Designing a nanobody against a bacterial DUF4160 protein

The target is a bacterial DUF4160 domain-containing protein, possibly one domain of a longer chain. Its site combines strands and loops, mixing aromatic and charged side chains.

Target sequence: MPTILKKGGYRFLFYSNEGFEPCHIHVIGQGGEAKFWIPSCQLVWSYNLNANQLKQILGIIKGNKQFFKEKWDEYFHRRTN

Starting nanobody, numbered sequentially rather than by an antibody scheme: QVQLQESGGGLVQPGGSLRLSCAASGSITDGHEVGWYRQAPGKQREPVAISQTPDITVYAEPVKGRFTISRDNAQNKVYLQMNSLKPEDTAVYYCWLRRFGREDSSWGQGTQVTVSS

Predicted complex (target, then binder):
């Protein structure tokens, strides 16, 4: 599985077996994990992350959502536009 | 490492039903994503039904409305109810588990489901 971004003590990545789902990003760090839809930046679920950690993560995702979308399309679809 | 063992596979006619069970050697908790994958001959293993949390389930499009995943954390079991079975559902079905915050996962040995008249 590719790491797409490392920032703020978190890794942002795709799981290779989730390409059938709508575009999203997983975030792993500080003993926790979260999943967000892209480009809406809606939280899908989180585990062992507090509100301040999720706020920090959301800020990073909002600043990189087009980059995540482009990498998702490259990894799973090879140019879906 | 959690060990997974599937059961409940078999031969069934089109339109029939089967219920797969998966027993885990360790605890299944809300910190686990659990589910079912399948692999048909000559194809790559594909997701079927994933319980991402106790409240969030994702189904592959070909099985929506026909298959239902459930989990019993108290007994460390995961189930797949398969209704209205079709020949294209023929595959080896694998139980799968991942812990949140980790990238590694556990797989069962698989149980064969064959849908044929």
């Amino acid at each position: 599985m590719p790491t797409i971004l490392k920032k703020g003590g978190y890794r942002f990545l795709f799981y290779s077996n989730e390409g059938f789902e709508p575009c999203h990003i997983h975030v792993i760090g500080q003993g926790g994990e979260a999943k967000f839809w892209i480009p809406s930046c809606q939280l899908v679920w989180s585990y062992n992350l507090n509100a301040n950690q999720l706020k920090q993560i959301l800020g990073i995702i909002k600043g990189n959502k087009q980059f995540f979308k482009e990498k998702w399309d490259e990894y799973f679809h090879r140019r879906t536009n | 490492q959690v060990q997974l063992q599937e059961s409940g596979g078999g031969l069934v006619q089109p339109g029939g039903s089967l219920r797969l069970s998966c027993a885990a050697s360790g605890s299944i908790t809300d910190g686990h994503e659990v589910g079912w994958y399948r692999q048909a001959p000559g194809k790559q293993r594909e997701p079927v039904a994933i319980s991402q949390t106790p409240d969030i389930t994702v189904y592959a499009e070909p099985v929506k409305g026909r298959f239902t995943i459930s989990r019993d954390n108290a007994q460390n079991k995961v189930y797949l109810q398969m209704n209205s079975l079709k020949p294209e559902d023929t595959a080896v079905y694998y139980c799968w588990l991942r812990r949140f915050g980790r990238e590694d996962s556990s797989w069962g040995q698989g149980t064969q489901v064959t849908v044929s008249s």

On the target, the strands present residues including Glu33, Lys35, Trp37, Val44, Trp45 and Tyr47, while the loops supply Met1, Tyr15 and a stretch from Asn17 to Pro22. Both chains have a Glu33. All structures and binding outcomes here are computational estimates, and none has been measured. Each mutant is built on, and compared with, the best design so far, called the incumbent.

What does D30T+V58Y+R98L do to the starting nanobody? It scores far below it, with no reliable pose. The binder's Arg98, in CDR3, had packed against and hydrogen-bonded to target Tyr15 and formed a salt bridge with target Glu33. Leucine can make neither polar interaction, but the accompanying CDR1 and CDR2 mutations may share the blame.

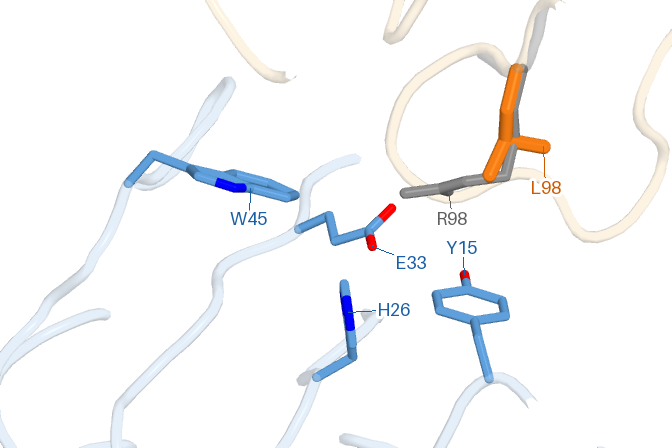
R98L laid onto the earlier pose near target Tyr15 and Glu33, with the old side chain gray, the new one orange and target residues blue. These views use one predicted model apiece and draw its polar contacts as dashes; the text counts only contacts that most of the models share.

How does R102T fare in CDR3? Predicted affinity increases, and this mutant becomes the incumbent. Arginine only grazed target Tyr15 and Glu33, and the smaller, neutral threonine brushes these and target Ile28. Such faint contacts do not explain the gain.

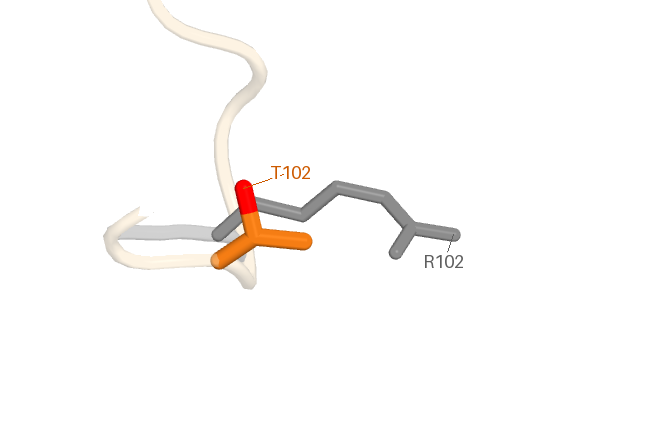
R102T, with no target residue close enough to draw.

What comes of I56Y+R98V+T102M? The modelled interface deteriorates sharply, leaving no dependable pose. The binder's Ile56, in CDR2, had rested on target Val44 and Trp45, where tyrosine may fit poorly, and valine cannot reproduce Arg98's polar contacts. Neither effect can be separated from that of Met102.

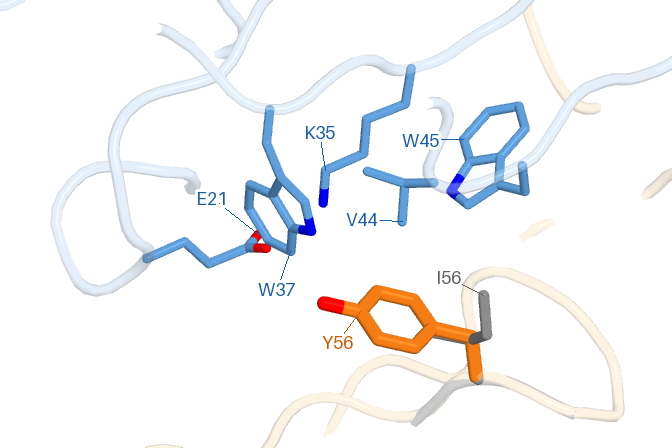
I56Y laid onto the earlier pose near target Val44 and Trp45.

And R98Y on its own? It is computed to be very unfavorable, and the binder cannot be placed with confidence. This isolates Arg98 as important. Its long, flexible, positive side chain plausibly suits target Tyr15 and Glu33 better than a rigid, neutral ring does.

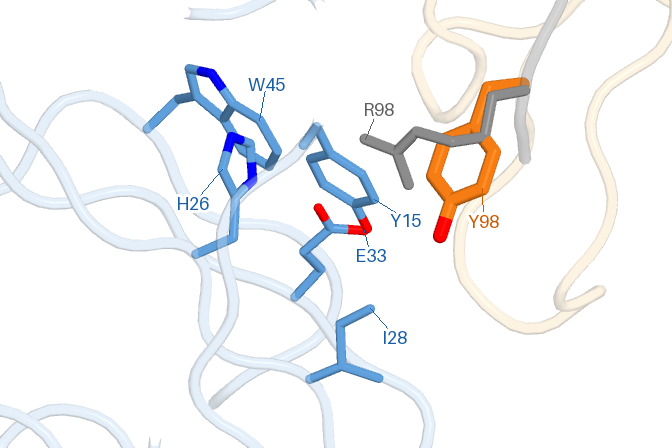
R98Y laid onto the earlier pose near target Tyr15 and Glu33.

What is the effect of V58F in CDR2? Predicted affinity is essentially unchanged, so the incumbent stays. Valine lay against target Phe20 and Glu21, whereas phenylalanine packs only on Phe20, and the binder's Gln52 loses its hydrogen bond to Glu21. The ring appears to fit without adding anything overall.

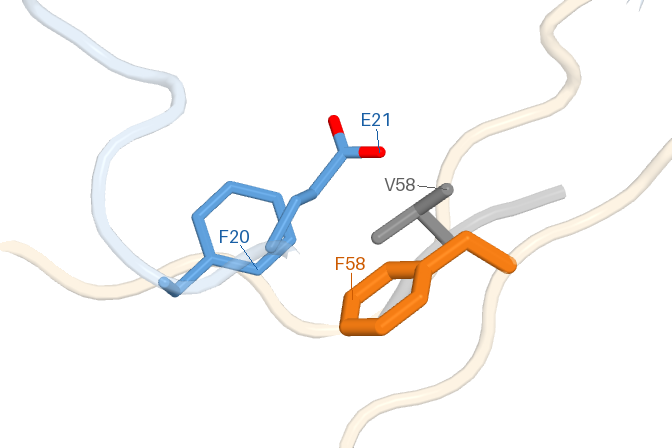
V58F beside target Phe20 and Glu21.

Where does I28S+Q52L+F100Y land? It comes out far ahead in the prediction and is carried forward. In CDR2, Gln52 had hydrogen-bonded to target Glu21, Lys35 and Trp45, while Leu52 packs on Trp37 and Val44, a hydrophobic patch suited to leucine. The binder's Glu33 now forms a salt bridge with Lys35 and a hydrogen bond with Trp45, though it also nears the like-charged Glu21.

In CDR3, Tyr100 keeps phenylalanine's packing on target Trp45 and Tyr47 but leaves target Glu33. Binder position 28 makes no stable contact either way. The rearrangement around Leu52 is an attractive explanation, but no mutation is tested alone.

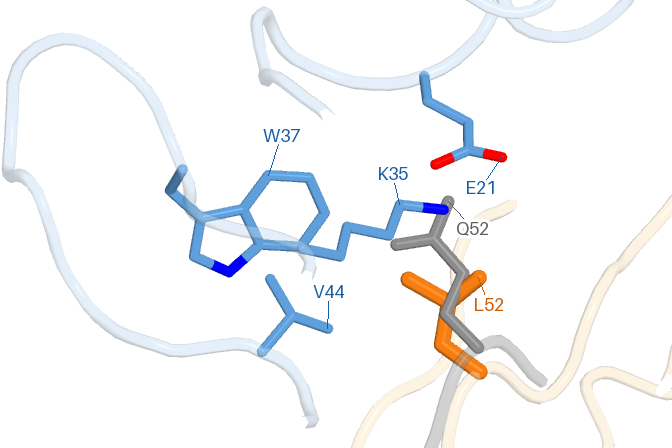
Q52L near target Lys35, Trp37 and Val44, with the old binder laid onto the new pose.

What happens with G101D? Predicted affinity decreases steeply, and no convincing pose emerges. The backbone of the binder's Gly101, in CDR3, had hydrogen-bonded to target Glu33. Aspartate probably crowds this close approach, restricts the loop's shape or repels that glutamate.

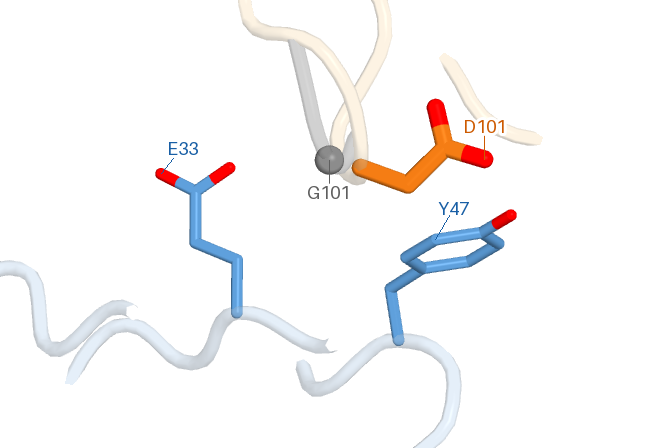
G101D laid onto the earlier pose near target Glu33 and Tyr47.

How does V58W compare? It scores far below the incumbent, without a trustworthy pose. Valine had packed on target Phe20 and Glu21. Since phenylalanine was tolerated in an earlier background, tryptophan's larger double ring may exceed the available room.

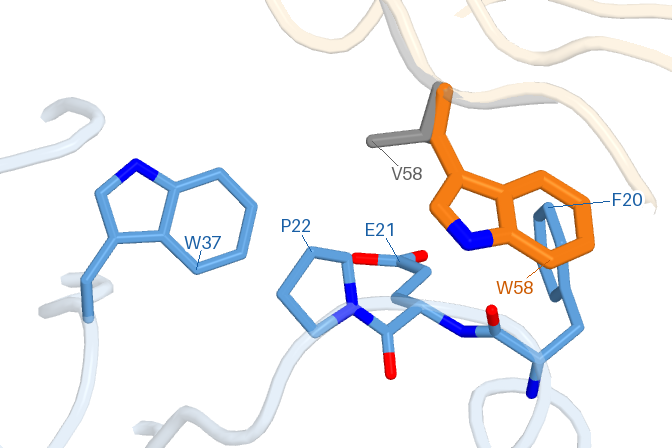
V58W laid onto the earlier pose near target Phe20, Glu21 and Pro22.

What follows from H32Y+T57N+Y59E+T102R? The modelled interface improves, making this the new incumbent. Binder positions 32 and 57 have no lasting contact before or after, 59 still skims target Phe20, and 102 still skims target Tyr15 and Glu33. Elsewhere, binder Asp30 settles against target Tyr47, while Ile56 leaves target Val44 and Glu103 leaves Tyr15. These shifts offer no clear explanation, and the return of Arg102 shows that threonine is not required there.

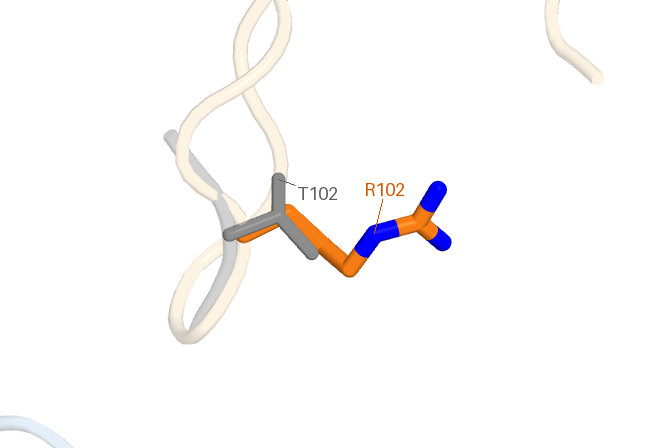
T102R, with no target residue within drawing range.

What does R98Y do in this background? It comes out behind in the prediction, though it now has a pose. Arginine here packs only on target Tyr15. Tyrosine keeps that, adds packing on target Glu33 and Trp45, and hydrogen-bonds to that glutamate. However, the binder's Glu33 stops packing on Trp45 and its Glu103 leaves target Met1, so the new contacts may come at the expense of others.

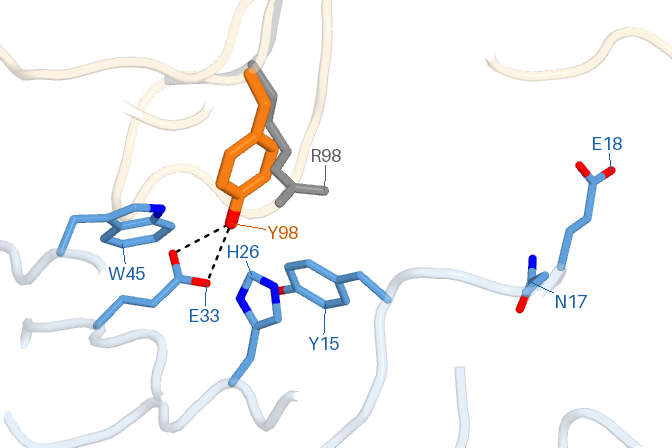
R98Y among target Tyr15, Glu33 and Trp45.

What about E33D+V58A+E59D+G101N? The set is computed to be highly unfavorable and yields no credible pose. Shortening the binder's Glu33, in CDR1, could put target Lys35 and Trp45 out of reach. Alanine offers less to target Phe20, and asparagine may hinder Gly101's backbone bond. Any of these could contribute.

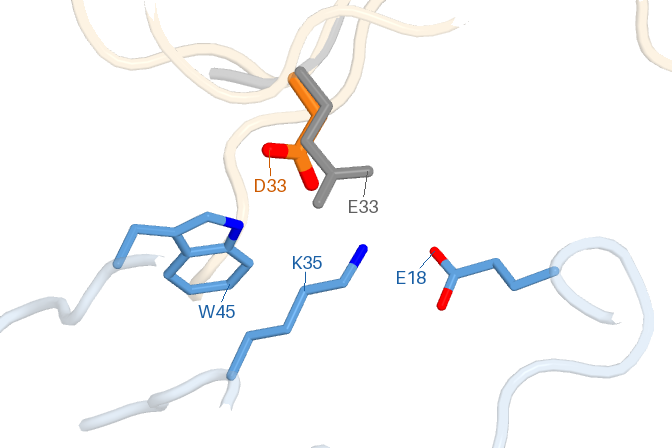
E33D laid onto the earlier pose near target Glu18, Lys35 and Trp45.

How does L52N+N57T+E59Y+Y100P turn out? Predicted affinity decreases greatly. The binder's Asn52 hydrogen-bonds to target Glu21 and Lys35 and still touches Val44, but gives up leucine's packing on Trp37. Pro100 still meets target Trp45 and Tyr47, though without an aromatic face, and positions 57 and 59 remain peripheral. Poorer hydrophobic packing is a plausible cause.

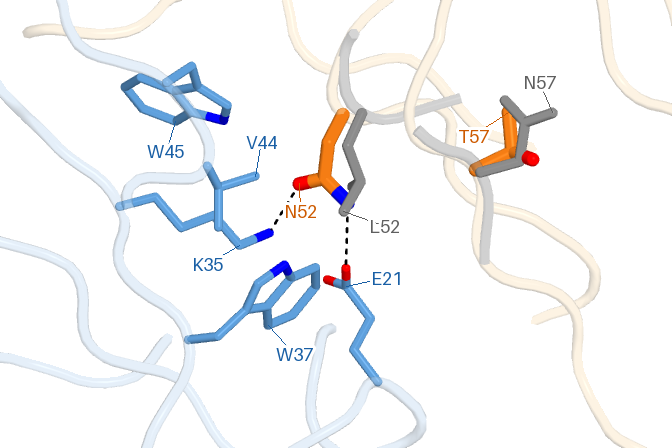
L52N and N57T, with target Glu21, Lys35, Trp37 and Val44.

What results from R98H alone? The modelled interface deteriorates markedly. The shorter histidine loses arginine's packing on target Tyr15 and finds no stable replacement. The binder's Asp30 and Glu33 also stop packing on target Tyr47 and Trp45, respectively, suggesting that Arg98 helps seat neighboring CDR1.

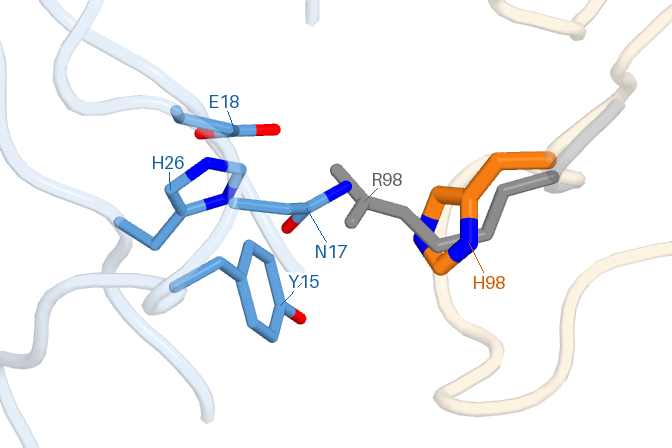
R98H near target Tyr15, Asn17, Glu18 and His26.

Where does D30W+V58L+E103V stand? It scores below the incumbent. The binder's Leu58 preserves packing on target Phe20 and Glu21, but Trp30 loses aspartate's contact with target Tyr47, and Val103 loses glutamate's contact with target Met1. Those losses may account for the decline, though neither is isolated.

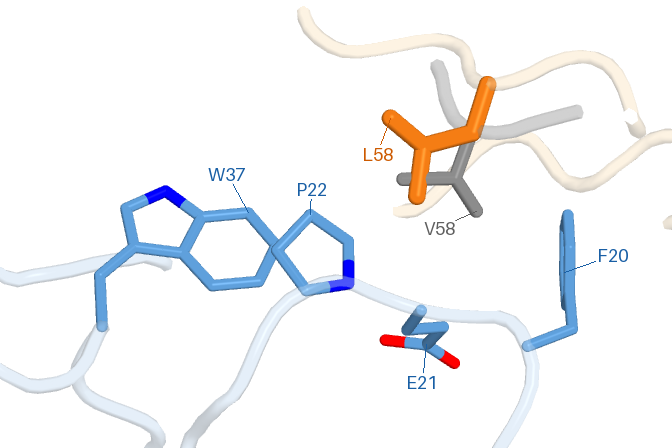
V58L beside target Phe20, Glu21 and Pro22.

What does E33Q+V58I+Y100H+R102S bring? It falls far behind in the prediction, with no settled pose. Glutamine lacks the charge that paired the binder's Glu33 with target Lys35, and histidine offers target Trp45 and Tyr47 a smaller, more polar ring. The mutations at 58 and 102 leave the cause uncertain.

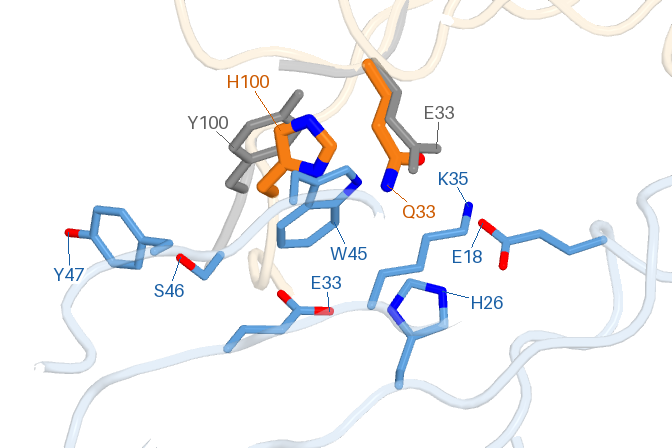
E33Q and Y100H laid onto the earlier pose near target Lys35, Trp45 and Tyr47.

How does L52D+E59Y+Y100W perform? It is computed to be unfavorable. The binder's Asp52 gains a salt bridge with target Lys35, but sits near negative Glu21 and abandons Trp37. Trp100 keeps the packing on target Trp45 and Tyr47, and Tyr59 only grazes Phe20. The salt bridge may not repay the repulsion and lost packing, although the other mutations could also matter.

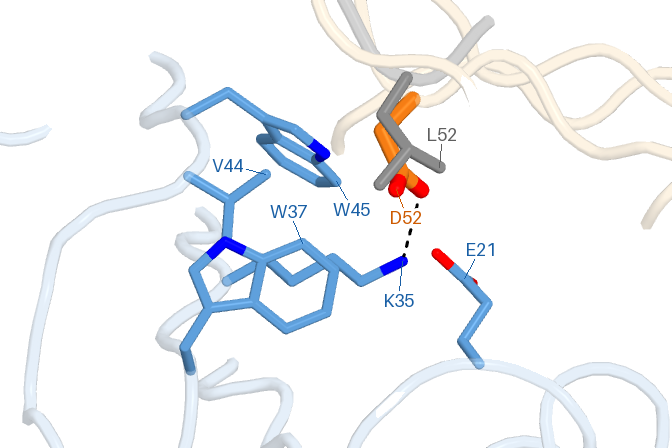
L52D among target Glu21, Lys35, Trp37 and Val44.

And E59W+G101P+R102L+E103S? Predicted affinity decreases sharply. The binder's Pro101 packs on target Tyr47 but, lacking a backbone NH, loses glycine's bond to target Glu33. Leu102 takes up a backbone bond to that glutamate and packs on target Met1 and Ile28, while Ser103 loses Met1 and Trp59 hardly meets Phe20. The rearranged CDR3 apparently fits less well despite its new contacts.

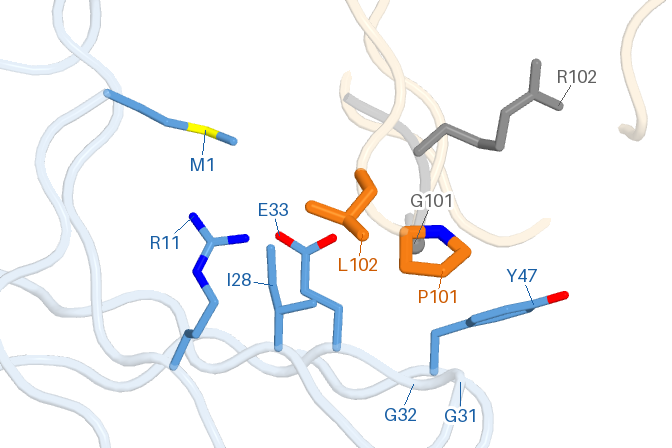
R102L and G101P near target Met1, Ile28, Glu33 and Tyr47.

The best design overall is the H32Y+T57N+Y59E+T102R mutant. It differs from the start by I28S+H32Y+Q52L+T57N+Y59E+F100Y, scores far above it and has a confidently predicted interface.

Final sequence: QVQLQESGGGLVQPGGSLRLSCAASGSSTDGYEVGWYRQAPGKQREPVAISLTPDINVEAEPVKGRFTISRDNAQNKVYLQMNSLKPEDTAVYYCWLRRYGREDSSWGQGTQVTVSS

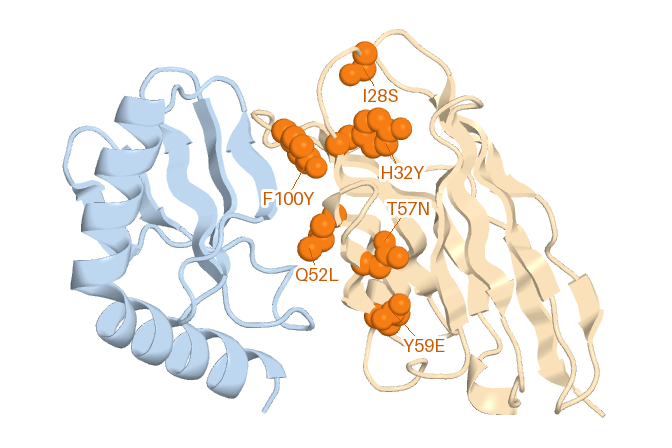
The final complex, with the target pale blue, the binder pale orange and side chains that differ from the start as orange spheres.

What, then, does this target want from a binder? The predictions most clearly favor arginine at 98, against target Tyr15, and glycine at 101, whose backbone meets target Glu33. Position 58, beside target Phe20, suits a moderately sized hydrophobic residue such as valine.

On evidence from combined mutations, they also favor leucine at 52 for target Trp37 and Val44, glutamate at 33 for Lys35 and Trp45, and an aromatic residue such as tyrosine at 100 for Trp45 and Tyr47. Binder Asp30 and Glu103 appear worth keeping for their contacts with target Tyr47 and Met1.

The predictions argue against replacing Arg98 or Gly101, placing tryptophan at 58 and, less certainly, making position 52 polar. A new hydrogen bond or salt bridge is no assurance of a better modelled interface when existing packing is lost.